# Antibody Fv mutations at an interface with Rof

The target was the transcriptional antiterminator Rof from Piscirickettsiaceae.

Target sequence: MPIACSLYDQIEIAIMRQTLVRLRFDADQPDYCGRLRDVFAQNGQEFVITQAGDTLSLQSLSAIERINPLPSEPDKGLG

Starting Fv (heavy, H:, and light, L:, each numbered sequentially): VH: EVQLVQSGPELKKPGASVKVSCKASGYGFPVRVTNWVRQAPGQGLEWMGWINTYTGEPTYADDFKGRFVFSLDTSVSTAYLQISSLKAEDTAVYYCERRYGTSNWGQGTLVTVSS VL: DIQVTQSPSSLSASVGDRVTITCITSTDIINNLNWYQQKPGKVPKLLISGASYLQPGVPSRFSGSGSGTDFTLTISSLQPEDVATYYCLQKWGTENTFGQGTKVEIK

Computed backbone of the complex, before any changes:
């Protein structure tokens, strides 16, 4: 079940720019806060690989928000 | 359901090499990451890094940059950990792990390095 | 490198006692902390993800709390089957770091 094109585009931009994001989900899936390493599709569904090596389903993704870098971490994004 | 099946125990001499395998068996789920974790006898868990099982790109923890090499053979759904120039302190159980929703662990591979 | 300090290293408690285990990280990791249980001779098992999300099939006496740098695993009423070593894992950035572990025993 593919996510909306606008959300997918935001995911790709966040990966490319290494943006610190919050991913919000509609289902029993906790918010993810952090950077994303990659996005991929398999069997008609979309997933992300987090920088820490977790695979998260985007099936219930409802929002992506940019958050400011934490005080103890350098900003790696271009935005 | 996916199970991670690791190769059997190894007994090695210092200076040798070992290659541990981790094969996904059964129905796969959409995971492109295999983590490696070490546990020396009586000791805690140490994260060693992970490999992207689609691209083969590894990420190593600082303490494991060097003699430890992650690789894969996608044709047989298998990830490998190779340890060269084995030392006595490499004696440990080596686990593979995949994370999707939860955490799925292989059964572990005991590598014993003894003179 | 992100340092993780887990305490205590071991504890001994009676059945029914409330047990708390803490992990402190050297940098703010928001909620990127997992708790694992490893019973003797077994592979590790994920109990809690995202600091506070109890995994399916884990007894409700287990709970996780905290955010930022200070995290706690609580067992509200210790049971004999809870004898294990418990580990936290921080998952910030490209690094994962286990705490040193807390061995829990029954008196």
């Amino acid at each position: 079940m593919p996510i909306a094109c606008s959300l997918y585009d935001q995911i790709e931009i966040a990966i490319m720019r290494q943006t610190l994001v919050r991913l919000r989900f509609d289902a029993d899936q906790p918010d993810y806060c952090g950077r994303l390493r990659d996005v991929f599709a398999q069997n008609g569904q979309e997933f992300v690989i987090t920088q820490a090596g977790d695979t998260l389903s985007l099936q219930s993704l409802s929002a992506i928000e940019r958050i400011n870098p934490l005080p103890s971490e350098p900003d790696k994004g271009l935005g | 359901e996916v199970q991670l099946v690791q190769s059997g125990p190894e007994l090695k001499k210092p200076g040798a090499s070992v290659k541990v395998s981790c094969k996904a068996s059964g129905y796969g789920f959409p995971v492109r990451v295999t983590n490696w974790v070490r546990q020396a006898p009586g000791q805690g868990l140490e994260w060693m890094g992970w490999i992207n099982t689609y691209t083969g790109e590894p990420t190593y923890a600082d303490d494991f940059k060097g003699r430890f090499v992650f690789s894969l053979d996608t044709s047989v759904s298998t990830a490998y950990l190779q340890i060269s120039s084995l030392k006595a302190e490499d004696t440990a159980v080596y686990y593979c792990e995949r994370r999707y929703g939860t955490s799925n662990w292989g059964q572990g591979t005991l590598v014993t390095v003894s003179s | 490198d992100i340092q993780v300090t887990q305490s205590p290293s071991s504890l001994s408690a009676s059945v029914g006692d409330r047990v708390t285990i803490t992990c402190i990280t050297s940098t703010d990791i928001i909620n990127n902390l997992n708790w694992y249980q490893q019973k003797p001779g077994k592979v590790p098992k994920l109990l809690i993800s995202g600091a506070s999300y109890l995994q399916p099939g884990v007894p409700s006496r287990f709970s996780g709390s905290g955010s930022g740098t200070d995290f706690t695993l609580t067992i509200s009423s210790l049971q004999p089957e809870d004898v294990a070593t418990y580990y936290c894992l921080q998952k910030w950035g490209t690094e994962n770091t286990f705490g040193q572990g807390t061995k829990v025993e029954i008196k």

All structures and effects on binding were predicted computationally, and none was measured.

## CDR-H1, CDR-L3 and neighbouring loops

H:Val33Ala with L:Tyr53Leu scored far below the starting design, the initial reference. H:Val33 had packed against target Ile49 and Gly53, and L:Tyr53 against target Pro30. The variant could not be placed reliably on Rof. Shrinking both side chains may have removed needed packing, but their effects were not separated.

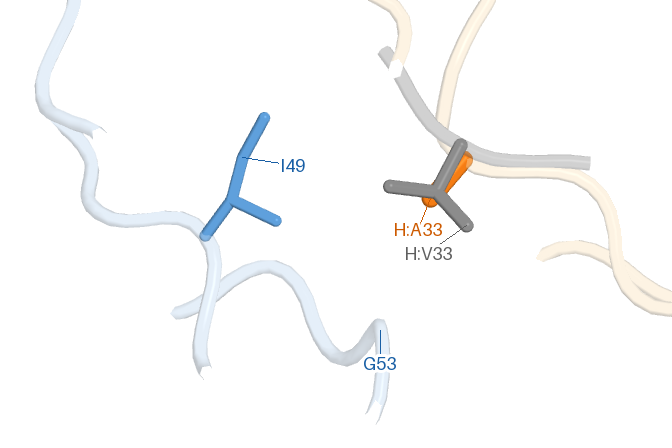
H:Val33Ala overlaid on the reference pose, with the old side chain gray, the new one orange, and target Ile49 and Gly53 blue. Only one of the repeated predictions is pictured each time, with dashes for its possible hydrogen bonds; the text goes by what most predictions agree on, which may be fewer bonds.

L:Asp28Asn with L:Asn96Glu was a poorer predicted binder. Position L:28 still met target Leu70. At L:96, a hydrogen bond to the target Ala52 backbone gave way to a carboxylate near target Asp54, suggesting repulsion. Packing of H:Trp50 on target Ile49 and L:Lys91 on Asp54 also disappeared.

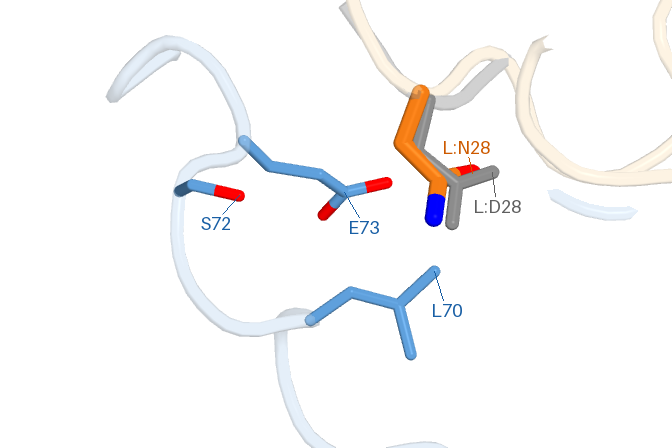
L:Asp28Asn beside target Leu70, Ser72 and Glu73.

H:Arg32Tyr with H:Tyr100Leu was predicted to impair binding. The arginine had rested against target Phe40, whereas its replacement only grazed Thr55. H:Leu100 retained the contacts with target Phe47 and Thr55, making the lost Phe40 packing a plausible cause.

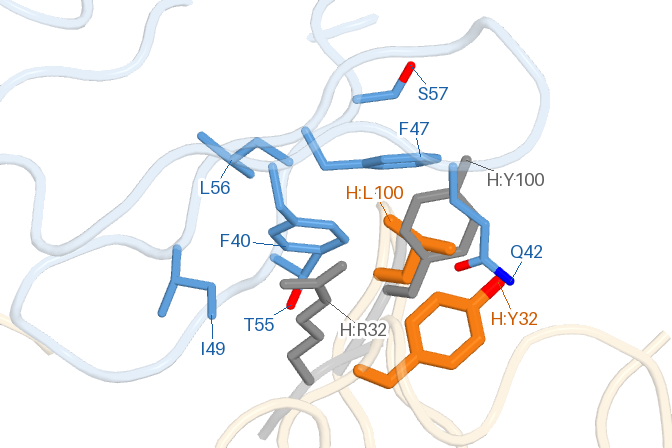
H:Arg32Tyr and H:Tyr100Leu among target residues including Phe40, Phe47 and Thr55.

L:Asn96Leu alone had a large negative predicted effect. Leucine cannot reproduce the amide's hydrogen bond to the target Ala52 backbone, and no reliable complex emerged. Together with the glutamate variant, this suggested a need for a neutral hydrogen-bond donor here.

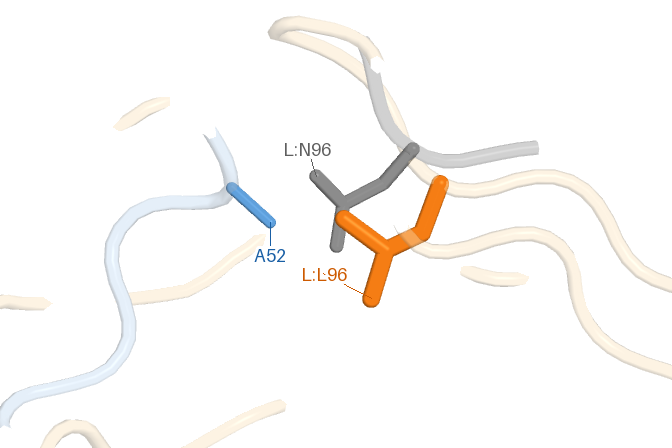
L:Asn96Leu beside target Ala52.

## The heavy-chain loops and the target strands

H:Asn52Asp scored above the reference and replaced it. The asparagine had brushed target Asp38 and Ile49, while the aspartate lightly touched Arg37. Nearby, H:Arg32 gained a salt bridge to target Asp38 and packing on Ile49. H:Val33 and H:Trp50 lost that Ile49 contact, and H:Thr59 lost its hydrogen bond to target Arg37. The benefit may therefore have been indirect, through repositioning of H:Arg32.

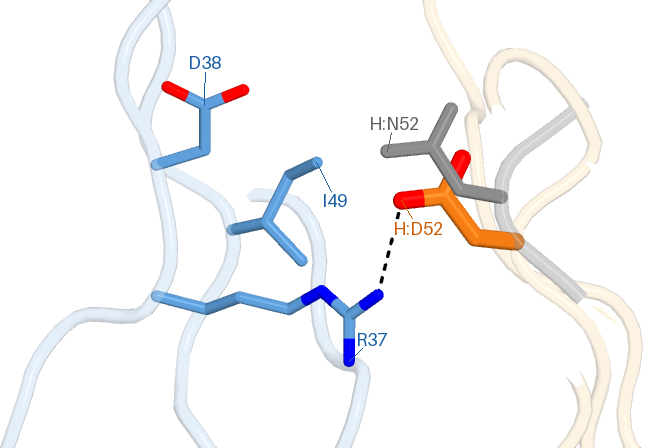
H:Asn52Asp with target Arg37, Asp38 and Ile49.

H:Val33Ile, H:Thr55Tyr, H:Tyr100Asn and L:Gly93His together scored about level with the reference and were not retained. H:Ile33 reached target Ile49, and H:Tyr55 skimmed Asp38. Position L:93 exchanged a backbone hydrogen bond with target Ala52 for packing on Pro74. H:Asn100 gave up packing on target Phe47, Thr55 and Ser57, but H:Phe29 took over that surface, possibly compensating.

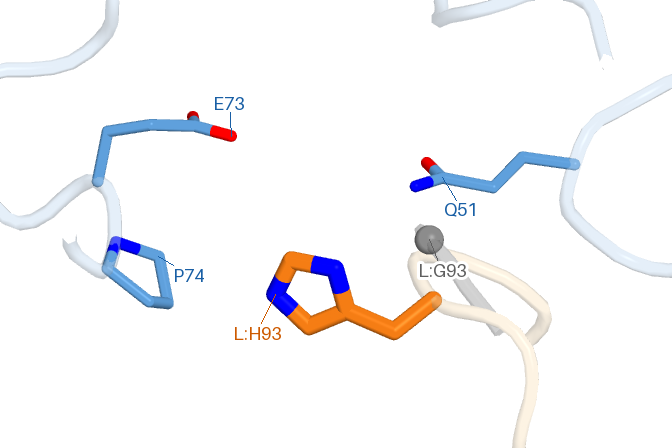
L:Gly93His with target Gln51, Glu73 and Pro74.

The predicted effect of H:Phe29Ala with H:Val33His was negative. The alanine lost a marginal contact with target Gln42, while the histidine added Ile49 to the existing Gly53 contact. These contacts did not explain the decline, although a polar ring may suit this nonpolar patch poorly.

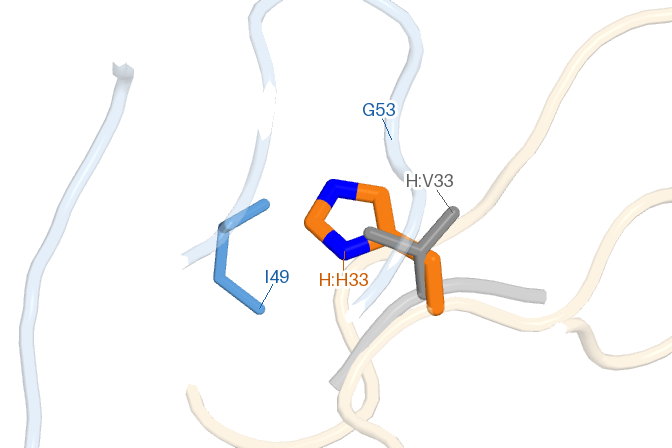
H:Val33His beside target Ile49 and Gly53.

H:Val33Ile with L:Asn31Ser left predicted binding essentially unchanged, and the reference stood. Isoleucine again reached target Ile49, and H:Trp50 gained packing on Ala52. The serine lost faint contacts with target Asp31 and Cys33. The added packing thus brought no net benefit.

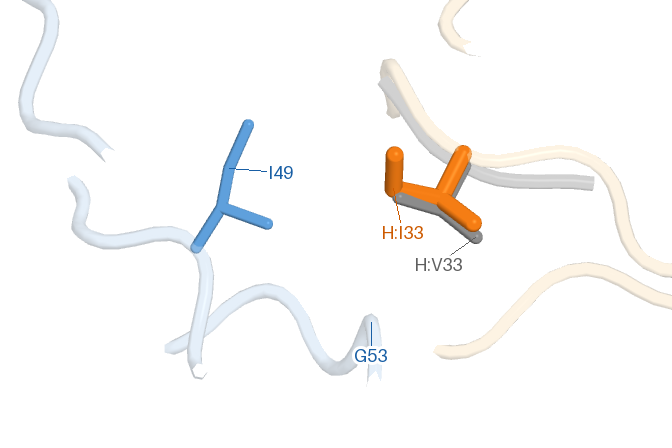
H:Val33Ile beside target Ile49 and Gly53.

## Around target Ala52 to Thr55

H:Glu57Gly with H:Arg99Asn scored below the reference. The glutamate had only brushed target Arg37. The arginine had packed and formed a salt bridge with target Asp54, hydrogen-bonded to the Ala52 backbone, and paired its own backbone with that of Thr55. Asparagine kept only a glancing Thr55 contact, probably the more costly change.

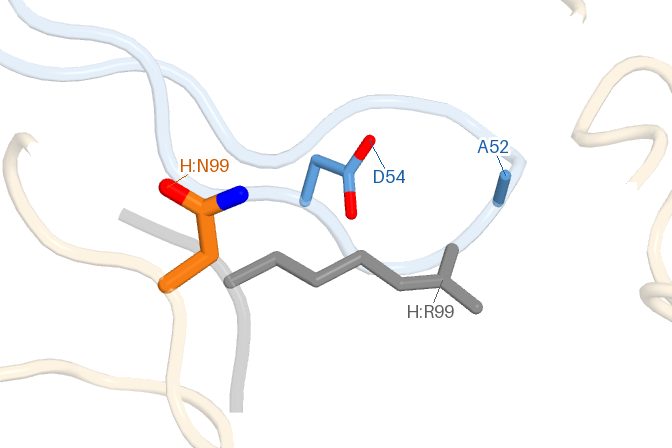
H:Arg99Asn with target Ala52 and Asp54.

H:Trp50Gln with H:Arg99Thr had a roughly neutral predicted effect and was not adopted. Threonine lost the salt bridge but preserved packing on target Asp54 and backbone pairing with Thr55. Glutamine replaced tryptophan's packing on target Arg37 with hydrogen bonds to Arg37 and the Ala52 backbone. The charge at H:99 therefore appeared dispensable, at least alongside H:Gln50.

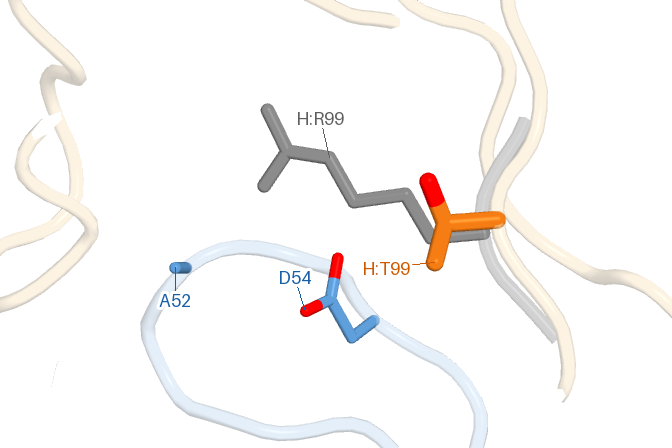
H:Arg99Thr with target Ala52 and Asp54.

H:Val33Ile, H:Tyr54Lys, L:Lys91Leu and L:Thr94Val gave a better predicted binder, which became the reference. H:Ile33 added packing on target Ile49, while H:54 had no stable contact before or after. Position L:91 traded a salt bridge with target Asp54 for packing on Ala52. L:Val94 only grazed target Arg37 and Gln51, loosening threonine's hold on the latter, but L:Trp92 gained a backbone hydrogen bond to Gln51. Greater nonpolar coverage may have helped, although no single mutation could be credited and H:Val33Ile had twice appeared in neutral variants.

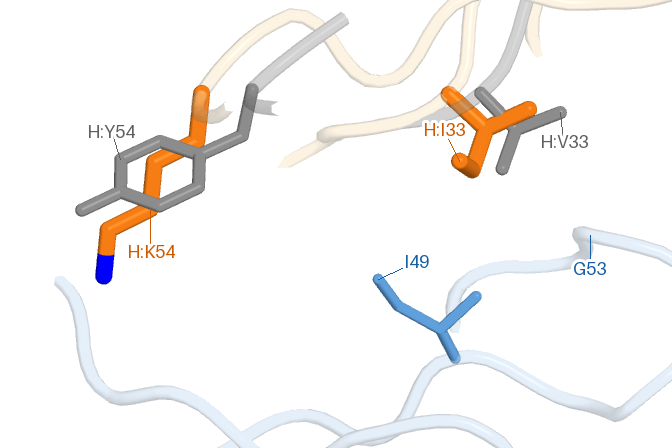
H:Val33Ile and H:Tyr54Lys with target Ile49 and Gly53.

H:Arg99Phe with L:Ile30Phe was predicted to impair binding. The Fv adopted a different pose, in which H:Phe99 lay against target Gly53 without arginine's bonds to Ala52, Asp54 and Thr55. L:Phe30 kept target Cys33 but lost Leu70. Either ring may have been too bulky for the previous arrangement.

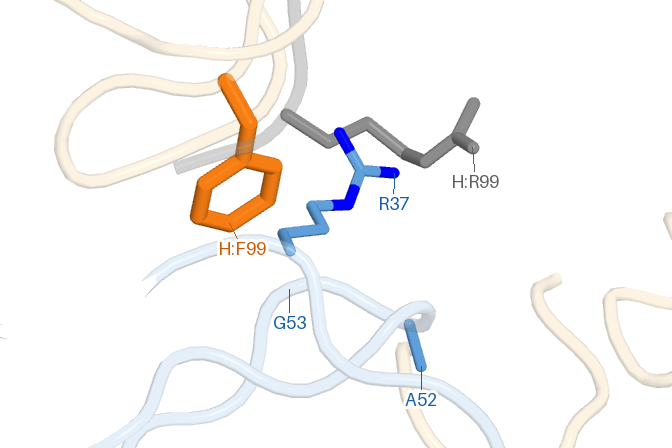
H:Arg99Phe near target Arg37, Ala52 and Gly53, with the reference overlaid on the variant's pose.

## Around target Gln42, Phe47 and Gln51

H:Phe29Ser with L:Gly93Asp was predicted to improve binding and became the reference. At H:29, a slight contact with target Gln42 became a backbone hydrogen bond. Position L:93 remained loosely against target Gln51 and Ala52. L:Val94 gained packing on that glutamine as L:Trp92 lost its bond to it. The Gln42 bond was a plausible contributor, though neither mutation was tested alone.

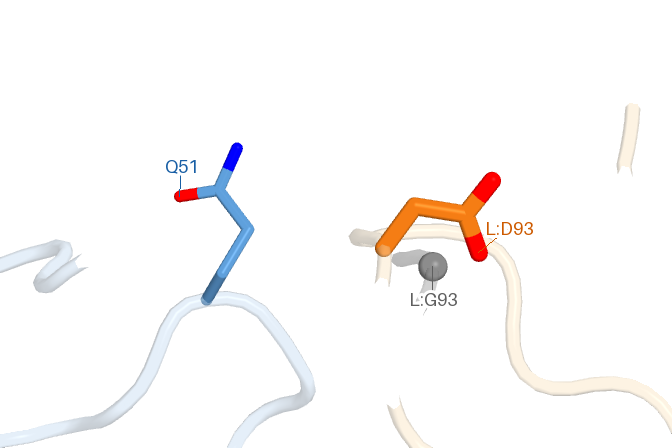
L:Gly93Asp beside target Gln51.

H:Tyr100Ile with L:Leu91Phe was a far poorer predicted binder. Both positions kept their target partners, Phe47 and Thr55 for H:100 and Ala52 for L:91. L:Thr27 lost a hydrogen bond to target Ser72, while other peripheral contacts formed. The contacts did not account for so large a drop.

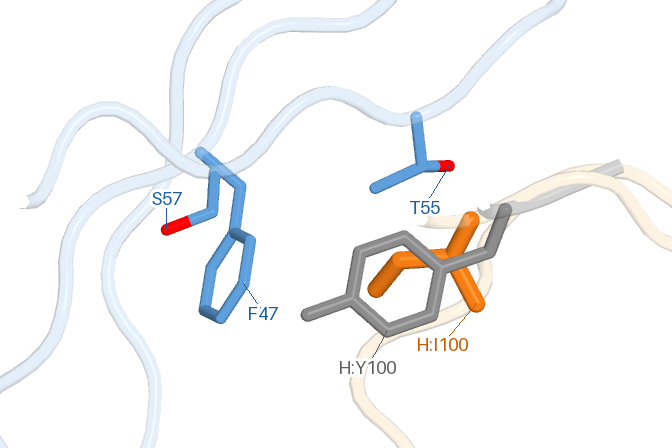
H:Tyr100Ile with target Phe47, Thr55 and Ser57.

H:Arg32Met, H:Arg99Asn, H:Tyr100Met and L:Thr27Asn together scored far below the reference. No dependable binding mode was found. The arginines had formed salt bridges with target Asp38 and Asp54, the tyrosine had covered Phe47 and Thr55, and the threonine had bonded to Ser72. Disturbing these sites together probably removed too much support.

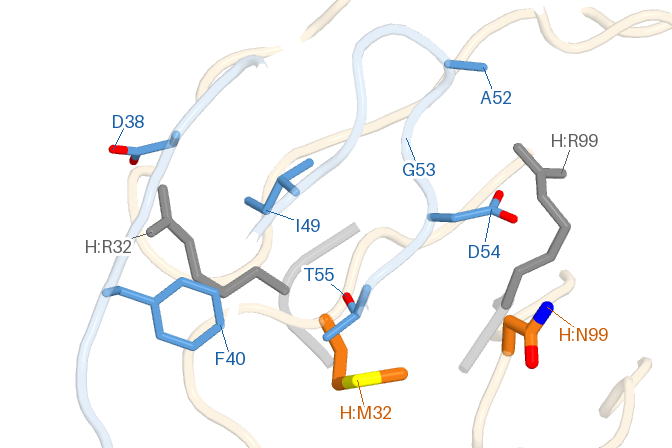
H:Arg99Asn and H:Arg32Met overlaid on the reference pose, near target residues including Asp38, Phe40, Asp54 and Thr55.

H:Trp50Pro with H:Tyr100Phe scored about the same as the reference and was not kept. Proline lost tryptophan's packing on target Arg37, Ala52 and Gly53. Phenylalanine maintained contact with target Phe47 and Thr55 and added Ser57. Neither the indole nor the tyrosine hydroxyl seemed essential, although opposing effects could have cancelled.

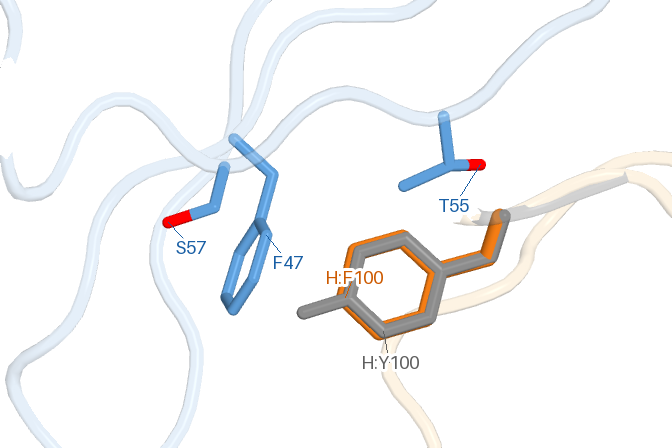
H:Tyr100Phe with target Phe47, Thr55 and Ser57.

## The whole interface

The best design carried H:Phe29Ser, H:Val33Ile, H:Asn52Asp, H:Tyr54Lys, L:Lys91Leu, L:Gly93Asp and L:Thr94Val. It scored far above the start, with a confidently predicted interface.

Final sequence: VH: EVQLVQSGPELKKPGASVKVSCKASGYGSPVRITNWVRQAPGQGLEWMGWIDTKTGEPTYADDFKGRFVFSLDTSVSTAYLQISSLKAEDTAVYYCERRYGTSNWGQGTLVTVSS VL: DIQVTQSPSSLSASVGDRVTITCITSTDIINNLNWYQQKPGKVPKLLISGASYLQPGVPSRFSGSGSGTDFTLTISSLQPEDVATYYCLQLWDVENTFGQGTKVEIK

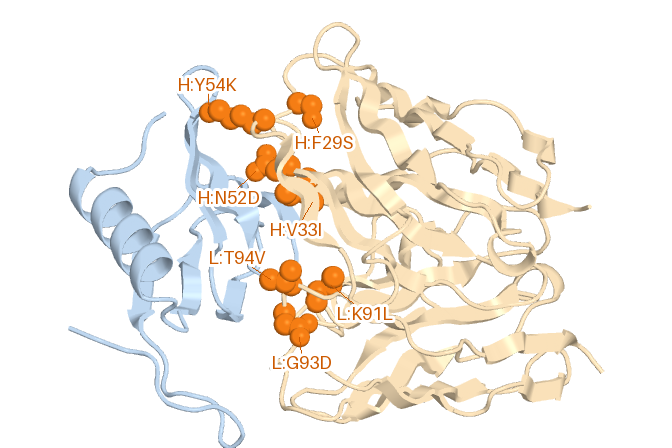
The final complex, with the target pale blue, the Fv pale orange, and side chains differing from the start as orange spheres.

The predictions favored hydrogen bonds to the target backbone between Ala52 and Thr55, supplied by L:Asn96 and by an H:99 residue that preserved backbone pairing, as arginine and threonine did. Around these bonds, they favored medium aliphatic side chains: valine or isoleucine at H:33 and, in combination, leucine at L:91. They also favored aspartate at H:52, with H:Arg32 spanning target Asp38, Phe40 and Ile49. Target Phe47 and Thr55 appeared to prefer an aromatic cover, usually from H:100. L:Ile30, L:Asn32 and L:Trp92 held the target's Cys33 and Leu70 flank, although the latter two Fv positions were never varied.

The clearest change to avoid was leucine at L:96. On evidence from combined mutations only, the predictions also disfavored glutamate at L:96, alanine or histidine at H:33, asparagine or phenylalanine at H:99, aliphatic replacements at H:100, phenylalanine at L:30 or L:91, and loss of H:Arg32.